Scientist: The site includes the target's very last residue, an isoleucine. The target is large ribosomal subunit protein uL23: MEIIIKPVLTEKMTALTDKQRKVAFIVAKEANKIEIKKAVEAMYGVNVLAVNTQRYQGTAKSRYTKAGVISGRTNSFKKAIVTLAEGDSIDFFSNI

The starting antibody Fv, numbered sequentially along each chain, is: VH: EVKLQESGPSLVKPSQTLSLTCSVTGDSKYKYQISWIRQFPGNRLEYMGFVNYDGDTNYNPSLKSRISITRDTSKNQYYLDLNSVTTEDTAVYYCANQKMRYWGQGTTVTVSS VL: DIELTQSPATLSVTPGNSVSISCRASQSVTDSKGKTRLFWYQQKSHESPRLLIKYAKYLESGIPSRFSGSGSGTDFTLSINSVETEDLAVYFCQQSSSSTLTFGGGTKLEIK

This is the structural model for those sequences.
């Protein structure tokens, strides 16, 4: 079970994040802030000062069956904003 | 918390393939970027190459015809193969993470008949 | 390749005095984002290299504040203020601004 699923690499987010030393990731829905911090520090060799998470609910969806109504949600995920220590950065284009 | 350790033979004959393993002590769920660096007698350091988070590789052009870096992420092991070695490949071999913040202890390899 | 030339090759110093080590790059080590990708390492006898300074000037966590880095473009300096006996080591600069990562030749610091 991966804690860090993928970085959020929109051009707008990248430009704003670089000025504030903040990096966004899509993370496992079950991951807590401590696990996210440890994972980012281990994977990228950086020091993390703070982690803020946001949970996104999917769209409600219902389906009818012989046994009754089945309800659920689509495409839920968790996003983490990670604040790096001064002098640290993450290079997502890892060709050095 | 992340620890790296090199292992492999200490003596390799000329023309053979040098094969080394970097074992990473850490959660095997993480995909690491691992670099290989060697240090010749006389202290000169040479970057050899890396395997990135996605499994793509980057090699020093001076070694590109002889080097292969691979991995087994389920074992948290990263491998260096250097083909057709000569006595000039005698060095201490290190593995390190992307930022070269964490280095292994190094393993000495002598290429000799 | 970007060549890194360190000077001097050897330094001898009395504890308590300050030293500076030079690293000159054959071309700029600034990447496309404007970051100066120049790093300093310490290597004591029989040990692996230890990161000291990131991006020319940022001190690595756990490194004493007597170490500092400066410079830009092609000319860089590692400074050790009030050298201690434990600072006996070889010091390397390293750049990663181009496709191939390179190291300087090293500077040996000896303690009198």
């Amino acid at each position: 079970m991966e804690i860090i699923i993928k970085p959020v690499l929109t051009e707008k987010m990248t430009a704003l994040t670089d000025k504030q030393r903040k990096v966004a990731f899509i993370v496992a829905k079950e991951a807590n802030k401590i696990e996210i911090k440890k994972a980012v520090e281990a994977m990228y060799g950086v020091n993390v000062l703070a982690v803020n998470t946001q949970r996104y609910q999917g769209t409600a969806k219902s389906r009818y069956t012989k046994a009754g109504v089945i309800s659920g949600r689509t495409n839920s995920f968790k996003k983490a904003i990670v604040t790096l220590a001064e002098g640290d950065s993450i290079d997502f284009f890892s060709n050095i | 918390e992340v620890k790296l350790q090199e292992s492999g033979p200490s003596l390799v004959k000329p023309s053979q393939t040098l094969s080394l393993t970097c074992s990473v002590t850490g959660d095997s769920k993480y995909k690491y970027q691992i670099s290989w660096i060697r240090q010749f007698p006389g202290n000169r350091l040479e970057y050899m190459g890396f395997v990135n988070y996605d499994g793509d590789t980057n090699y020093n052009p001076s070694l590109k015809s002889r080097i292969s870096i691979t991995r087994d992420t389920s074992k948290n092991q990263y491998y260096l193969d250097l083909n057709s070695v000569t006595t000039e490949d005698t060095a201490v071999y290190y593995c390190a993470n992307q930022k070269m913040r964490y280095w292994g202890q190094g393993t000495t390899v002598t290429v000799s008949s | 390749d970007i060549e890194l030339t360190q000077s001097p090759a050897t330094l001898s110093v009395t504890p308590g005095n300050s030293v500076s080590i030079s690293c000159r790059a054959s071309q700029s080590v600034t990447d496309s984002k404007g970051k100066t990708r120049l790093f300093w390492y310490q290597q004591k006898s029989h040990e692996s290299p230890r990161l000291l300074i990131k991006y020319a000037k940022y001190l690595e966590s756990g490194i004493p504040s007597r170490f500092s880095g400066s410079g830009s473009g092609t000319d860089f300096t590692l400074s050790i203020n009030s050298v201690e006996t434990e600072d006996l080591a070889v010091y390397f600069c390293q750049q990663s601004s181009s496709s191939t990562l390179t190291f300087g030749g090293g500077t040996k610091l000896e303690i009198k």

Colleague: That isoleucine, target I96, lies in a loop, as do the acidic E86, D88 and D91. A helix contributes E35, K38, A39, A42, M43 and Y44. Every structure and effect on binding here is a computational judgment, with nothing measured.

Scientist: The first trial is VH Y32W + VL K33N + VL S99D. Y32, in CDR-H1, rests on target A42 and M43, while the other two have no steady contact. Would this strengthen the predicted grip?

Colleague: Yes, it strengthens it, and this becomes the parent sequence. W32 keeps A42, N33 hydrogen-bonds to target D91, and D99 grazes I96. VH K29 also gains a salt bridge with target E35, and VH Q33 a hydrogen bond to the N95 backbone, though a few packing contacts go. The polar additions may help, but no mutation can claim the credit alone.

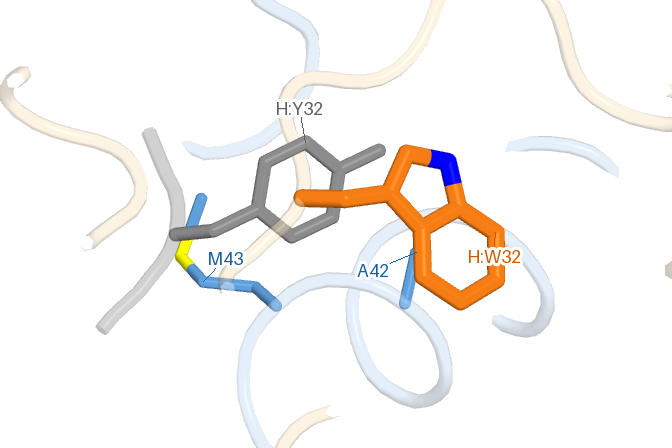
VH Y32W beside target A42 and M43, with the old side chain gray, the new one orange and target residues blue. Only one of the repeated predictions is pictured each time, with dashes for its possible hydrogen bonds; the text follows the consensus of the predictions, so the two can differ.

Scientist: Next is VH Y30S + VH W32F + VL Y58F + VL S96N. Y30 covers target I3, K38, A39 and A42, W32 meets A42, Y58 lies on E86 and G87, and S96 on I96. How is predicted binding affected?

Colleague: Negatively. F32, F58 and N96 keep those contacts, but S30 only brushes the helix. Losing the broad ring there is the likeliest cost.

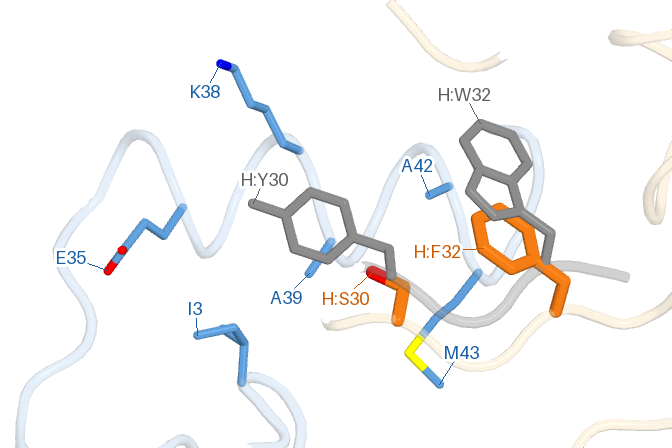
VH Y30S + VH W32F with target I3, E35, K38, A39, A42 and M43.

Scientist: In CDR-L3, S96 sits against target I96 and D99 grazes it. Does VL S96V + VL D99L tighten or loosen the modelled complex?

Colleague: It loosens it greatly, leaving no reliable pose. Hydrophobic side chains might seem to suit an isoleucine, but this loop may need its small or polar residues.

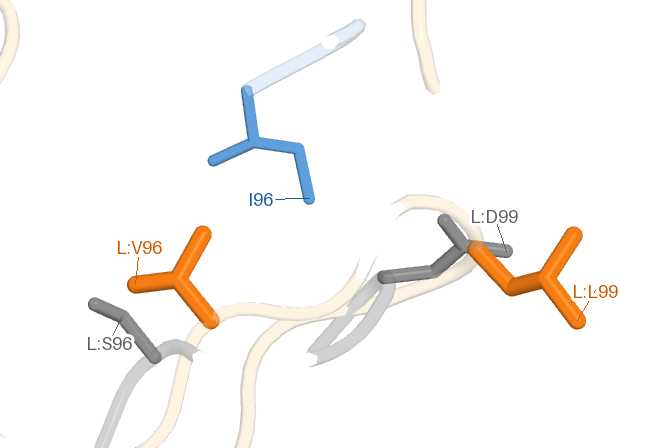
VL S96V + VL D99L near target I96.

Scientist: Consider VH Y30S + VH N52Q + VL Y58L + VL D99G. The tyrosines cover the target helix and E86–G87, while N52 and D99 skim N95 and I96. Is predicted binding improved over the parent sequence?

Colleague: No, it declines sharply, and the placement is uncertain. Removing two packing rings at once is a plausible cause.

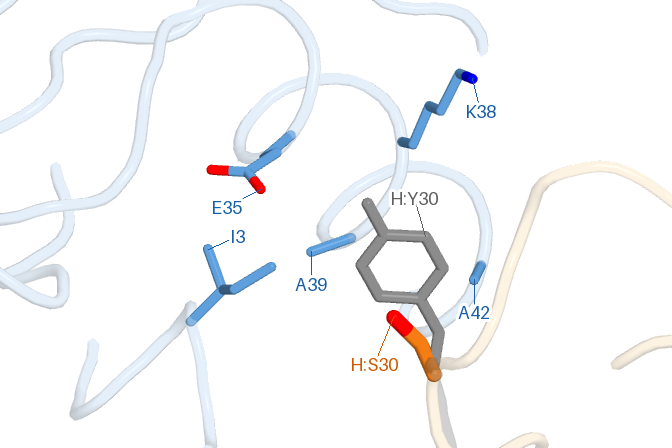
VH Y30S, laid onto the earlier pose, with target I3, E35, K38, A39 and A42.

Scientist: In CDR-H3, K99 hydrogen-bonds to the target S89 backbone, while R101 bonds to the G45 backbone and forms a salt bridge with D88. VL Y55 rests on G87. Where does VH K99W + VH R101H + VL Y55H rank in predicted binding?

Colleague: Far below the parent sequence, with no dependable pose. Two long, positive hydrogen-bond donors leave an acidic patch, and rings probably cannot match their reach or charge.

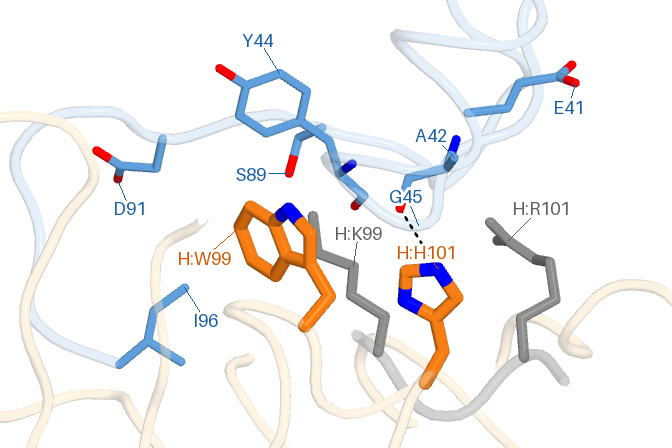
VH K99W + VH R101H with target E41, A42, Y44, G45, S89, D91 and I96.

Scientist: Would VH Y30H + VL S96V + VL T100W strengthen the modelled grip? Y30 lies along the target helix, S96 meets I96, and T100 just reaches it.

Colleague: No, it weakens it, and the pose is unreliable. Valine at VL 96 features in a loss again, though the smaller ring at VH 30 or the bulky tryptophan could contribute.

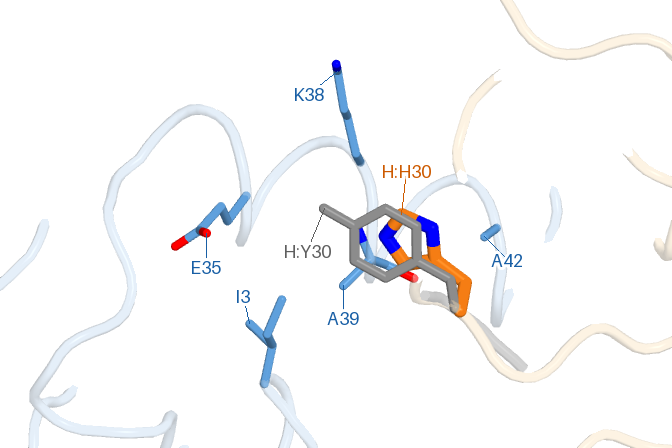
VH Y30H, laid onto the earlier pose, with target I3, E35, K38, A39 and A42.

Scientist: Take VH K29S + VL Y55S + VL S61R + VL T100E. K29 pairs with target E35, Y55 rests on G87, and S61 and T100 brush N47 and I96. What happens to predicted binding?

Colleague: Nothing much. The E35 salt bridge goes and E100 has no steady contact, but S55 hydrogen-bonds to the G87 backbone. R61 bonds to N47, although it nears the like-charged target K37. Gains and losses may cancel, and the parent sequence stays.

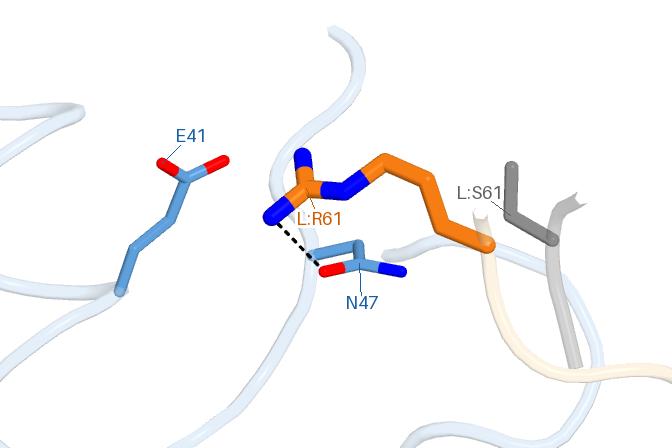
VL S61R with target E41 and N47.

Scientist: VH R101 and the framework residue VL K54 both form salt bridges with target D88, and K54 also bonds to the E86 backbone. Does VH R101Y + VL K54Y tighten or loosen the computed complex?

Colleague: It loosens it severely, and no pose is trustworthy. D88 loses both positive partners, and two rings may crowd the loop.

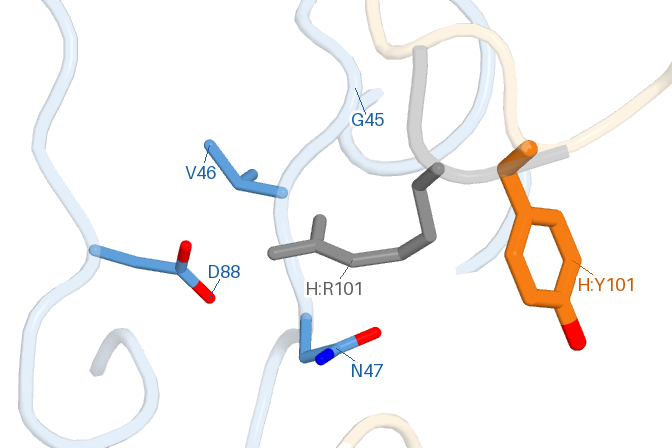
VH R101Y with target G45, V46, N47 and D88.

Scientist: Does VH K31Y + VH K99Y + VL K54N improve predicted binding? Those lysines engage target E2, the S89 backbone and D88, respectively.

Colleague: No, it falls steeply, without a credible pose. Removing three positive charges from an acidic interface probably hurts, but their shares cannot be separated.

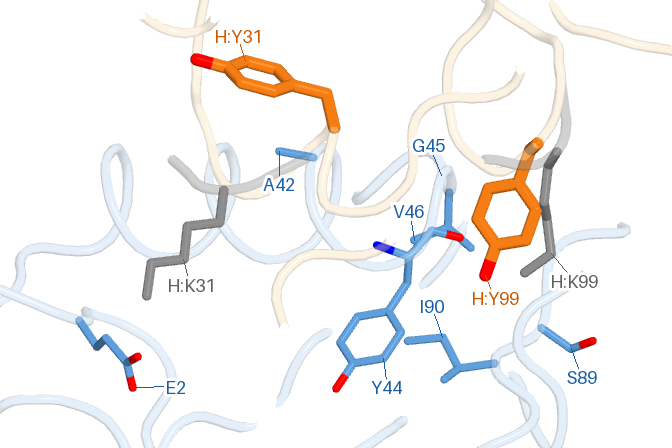
VH K99Y + VH K31Y, laid onto the earlier pose, with target E2, A42, Y44, G45, V46, S89 and I90.

Scientist: How does VH Y30W + VH N52S + VL Y55F + VL S98D rank in the predictions? The tyrosines contact the target helix and G87, while N52 and S98 lightly touch N95 and I96.

Colleague: Far below the parent sequence, with its position unresolved. Tryptophan may fit the helix poorly, or the new aspartate may be repelled by the target's terminal carboxylate. No contacts settle it.

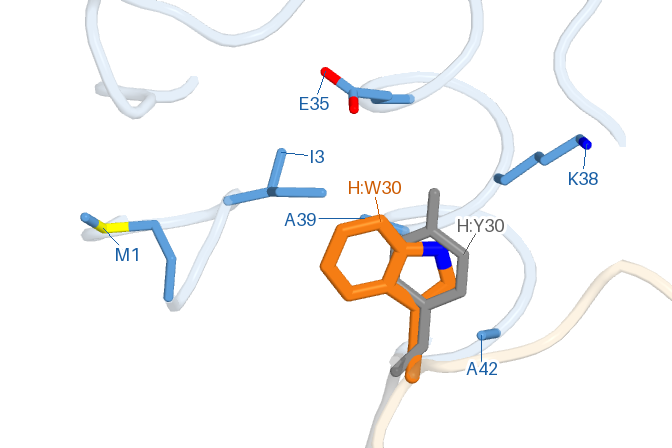
VH Y30W, laid onto the earlier pose, with target M1, I3, E35, K38, A39 and A42.

Scientist: Would VL Y58L + VL S96T strengthen the predicted hold? Y58, in CDR-L2, covers target E86 and G87, and S96 meets I96.

Colleague: No, it weakens it greatly, and the pose becomes doubtful. Leucine lacks a flat face to lay against glycine, and threonine branches near the backbone as valine does. Either could be responsible.

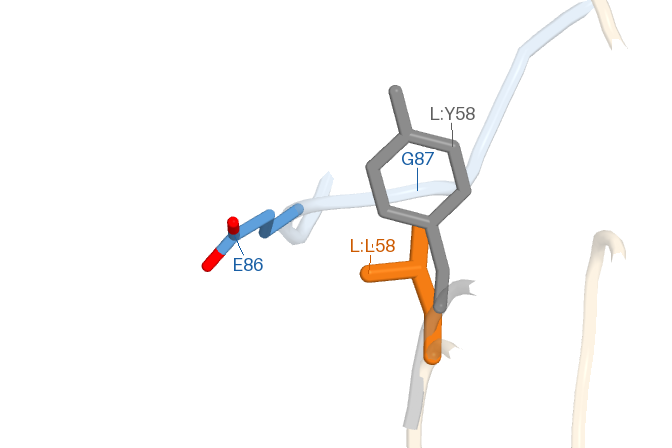
VL Y58L with target E86 and G87.

Scientist: With Y30 on target I3 and the helix, and K35 grazing S89, how does VH Y30H + VL K35T affect computed binding?

Colleague: Negatively. H30 retains K38, A39 and A42 but loses I3, and T35 has no steady contact. The shorter ring may cover too little, or the lysine's charge may be missed.

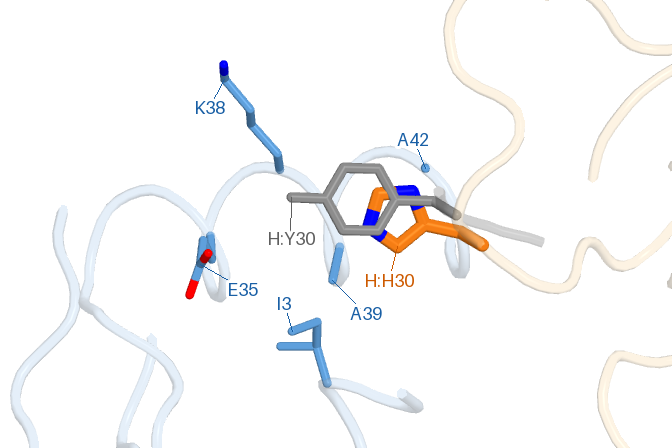
VH Y30H with target I3, E35, K38, A39 and A42.

Scientist: Now VH D27N + VH F50R + VL Y58I. D27 skims target K38, F50 in CDR-H2 lies against N95 and I96, and Y58 covers E86 and G87. Is the modelled complex tighter or looser?

Colleague: Much looser, with no convincing pose. Arginine puts charge where a hydrophobic ring meets the target's tail, and VL 58 again loses its ring. Both are plausible costs.

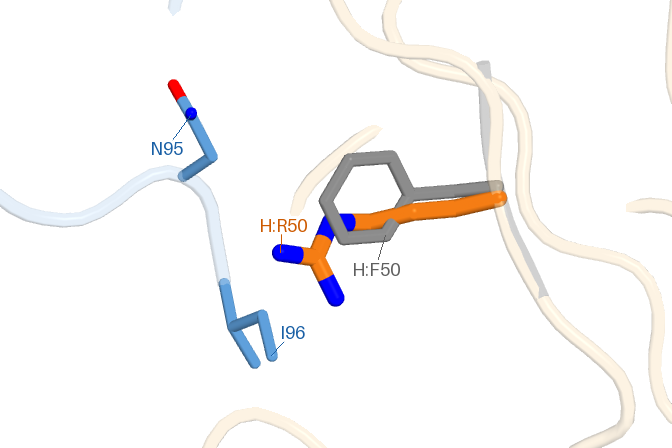
VH F50R, laid onto the earlier pose, with target N95 and I96.

Scientist: VL K54 bonds to the target E86 backbone and pairs with D88, while K57 has no steady contact. Does VL K54L + VL K57S improve predicted binding?

Colleague: Yes, by a lot, and it becomes the parent sequence. L54 only brushes G87 and D88, and S57 makes no steady contact. VL E60 no longer sits close to the like-charged D88, and VH K29 gains packing on I3, while VH Q33 loses its N95 bond. Less repulsion may help, but the contacts don't explain so large a gain.

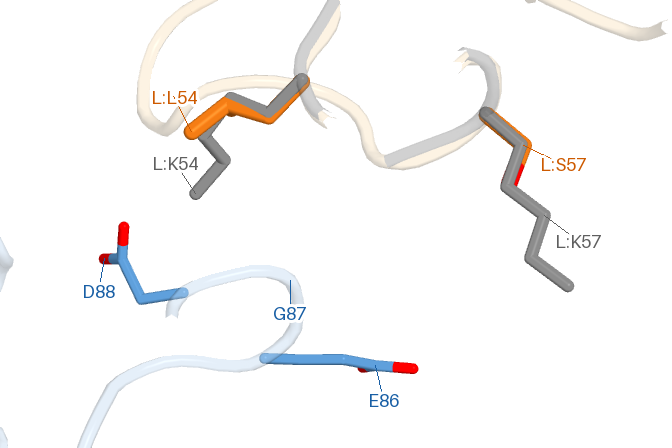
VL K54L + VL K57S with target E86, G87 and D88.

Scientist: Where do the predictions rank VL D31N + VL L54Y + VL Y55L? D31 sits near the like-charged target D91, L54 brushes G87 and D88, and Y55 rests on G87 and hydrogen-bonds to S89.

Colleague: Far below the parent sequence, with no secure pose. Any relief of repulsion seems outweighed. Tyrosine at 54 again accompanies a collapse, perhaps through crowding, and leucine at 55 lacks the hydroxyl that tyrosine and serine offer.

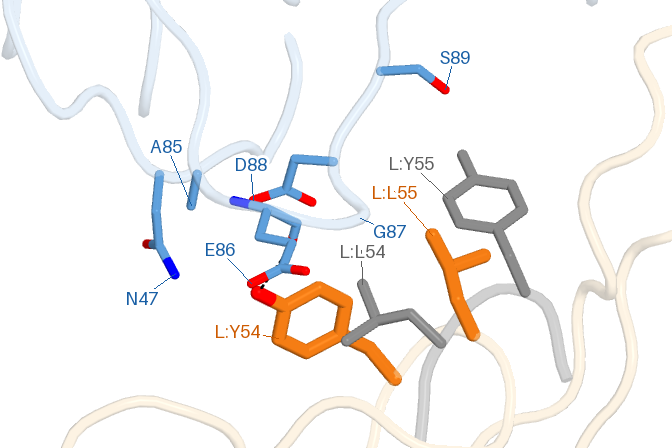
VL L54Y + VL Y55L with target N47, A85, E86, G87, D88 and S89.

Scientist: Would VH N97T + VH Q98N + VH M100I + VL L54K strengthen the predicted grip? N97 grazes target G45, Q98 rests on Y44, M100 has no steady contact, and L54 brushes G87 and D88.

Colleague: Yes, it strengthens it, and these mutations are kept. N98 adds a hydrogen bond to the M43 backbone, and K54 restores the D88 salt bridge. T97 and I100 have no steady contact, but VH K99 now bonds to the Y44 backbone and VH Q33 regains N95. CDR-H3 may fit the helix end better. Leucine at 54 is evidently dispensable here, though K57S is never tested alone.

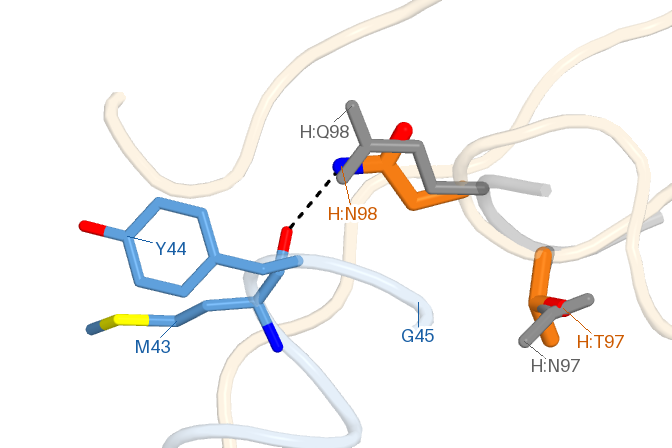
VH Q98N + VH N97T with target M43, Y44 and G45.

Scientist: Which design is best overall?

Colleague: That last one, predicted to bind far better than the start, with a confidently modelled interface. It carries VH Y32W + VH N97T + VH Q98N + VH M100I + VL K33N + VL K57S + VL S99D: VH: EVKLQESGPSLVKPSQTLSLTCSVTGDSKYKWQISWIRQFPGNRLEYMGFVNYDGDTNYNPSLKSRISITRDTSKNQYYLDLNSVTTEDTAVYYCATNKIRYWGQGTTVTVSS VL: DIELTQSPATLSVTPGNSVSISCRASQSVTDSNGKTRLFWYQQKSHESPRLLIKYASYLESGIPSRFSGSGSGTDFTLSINSVETEDLAVYFCQQSSSDTLTFGGGTKLEIK

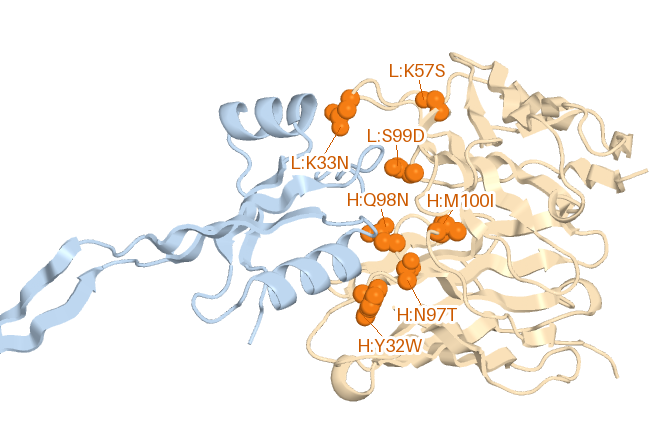
The final complex, with the target pale blue, the binder pale orange and side chains that differ from the start as orange spheres.

Scientist: What does this target want from a binder?

Colleague: The predictions favor aromatic packing combined with well-placed hydrogen-bond donors. VH Y30 and W32 cover the target helix, VH F50 meets N95 and I96, and VL Y58 lies on E86 and G87. Positive VH K31 and R101 pair with target E2 and D88, VH N98 and K99 bond to exposed backbone, and VL N33 bonds to D91. Lysine or leucine can serve at VL 54, and a hydroxyl seems useful at VL 55.

The predictions disfavor rings at VH 99, VH 101 or VL 54, aliphatic side chains at VL 58, valine or threonine at VL 96, and replacing VH Y30. Since every trial combines mutations, these preferences remain inferences.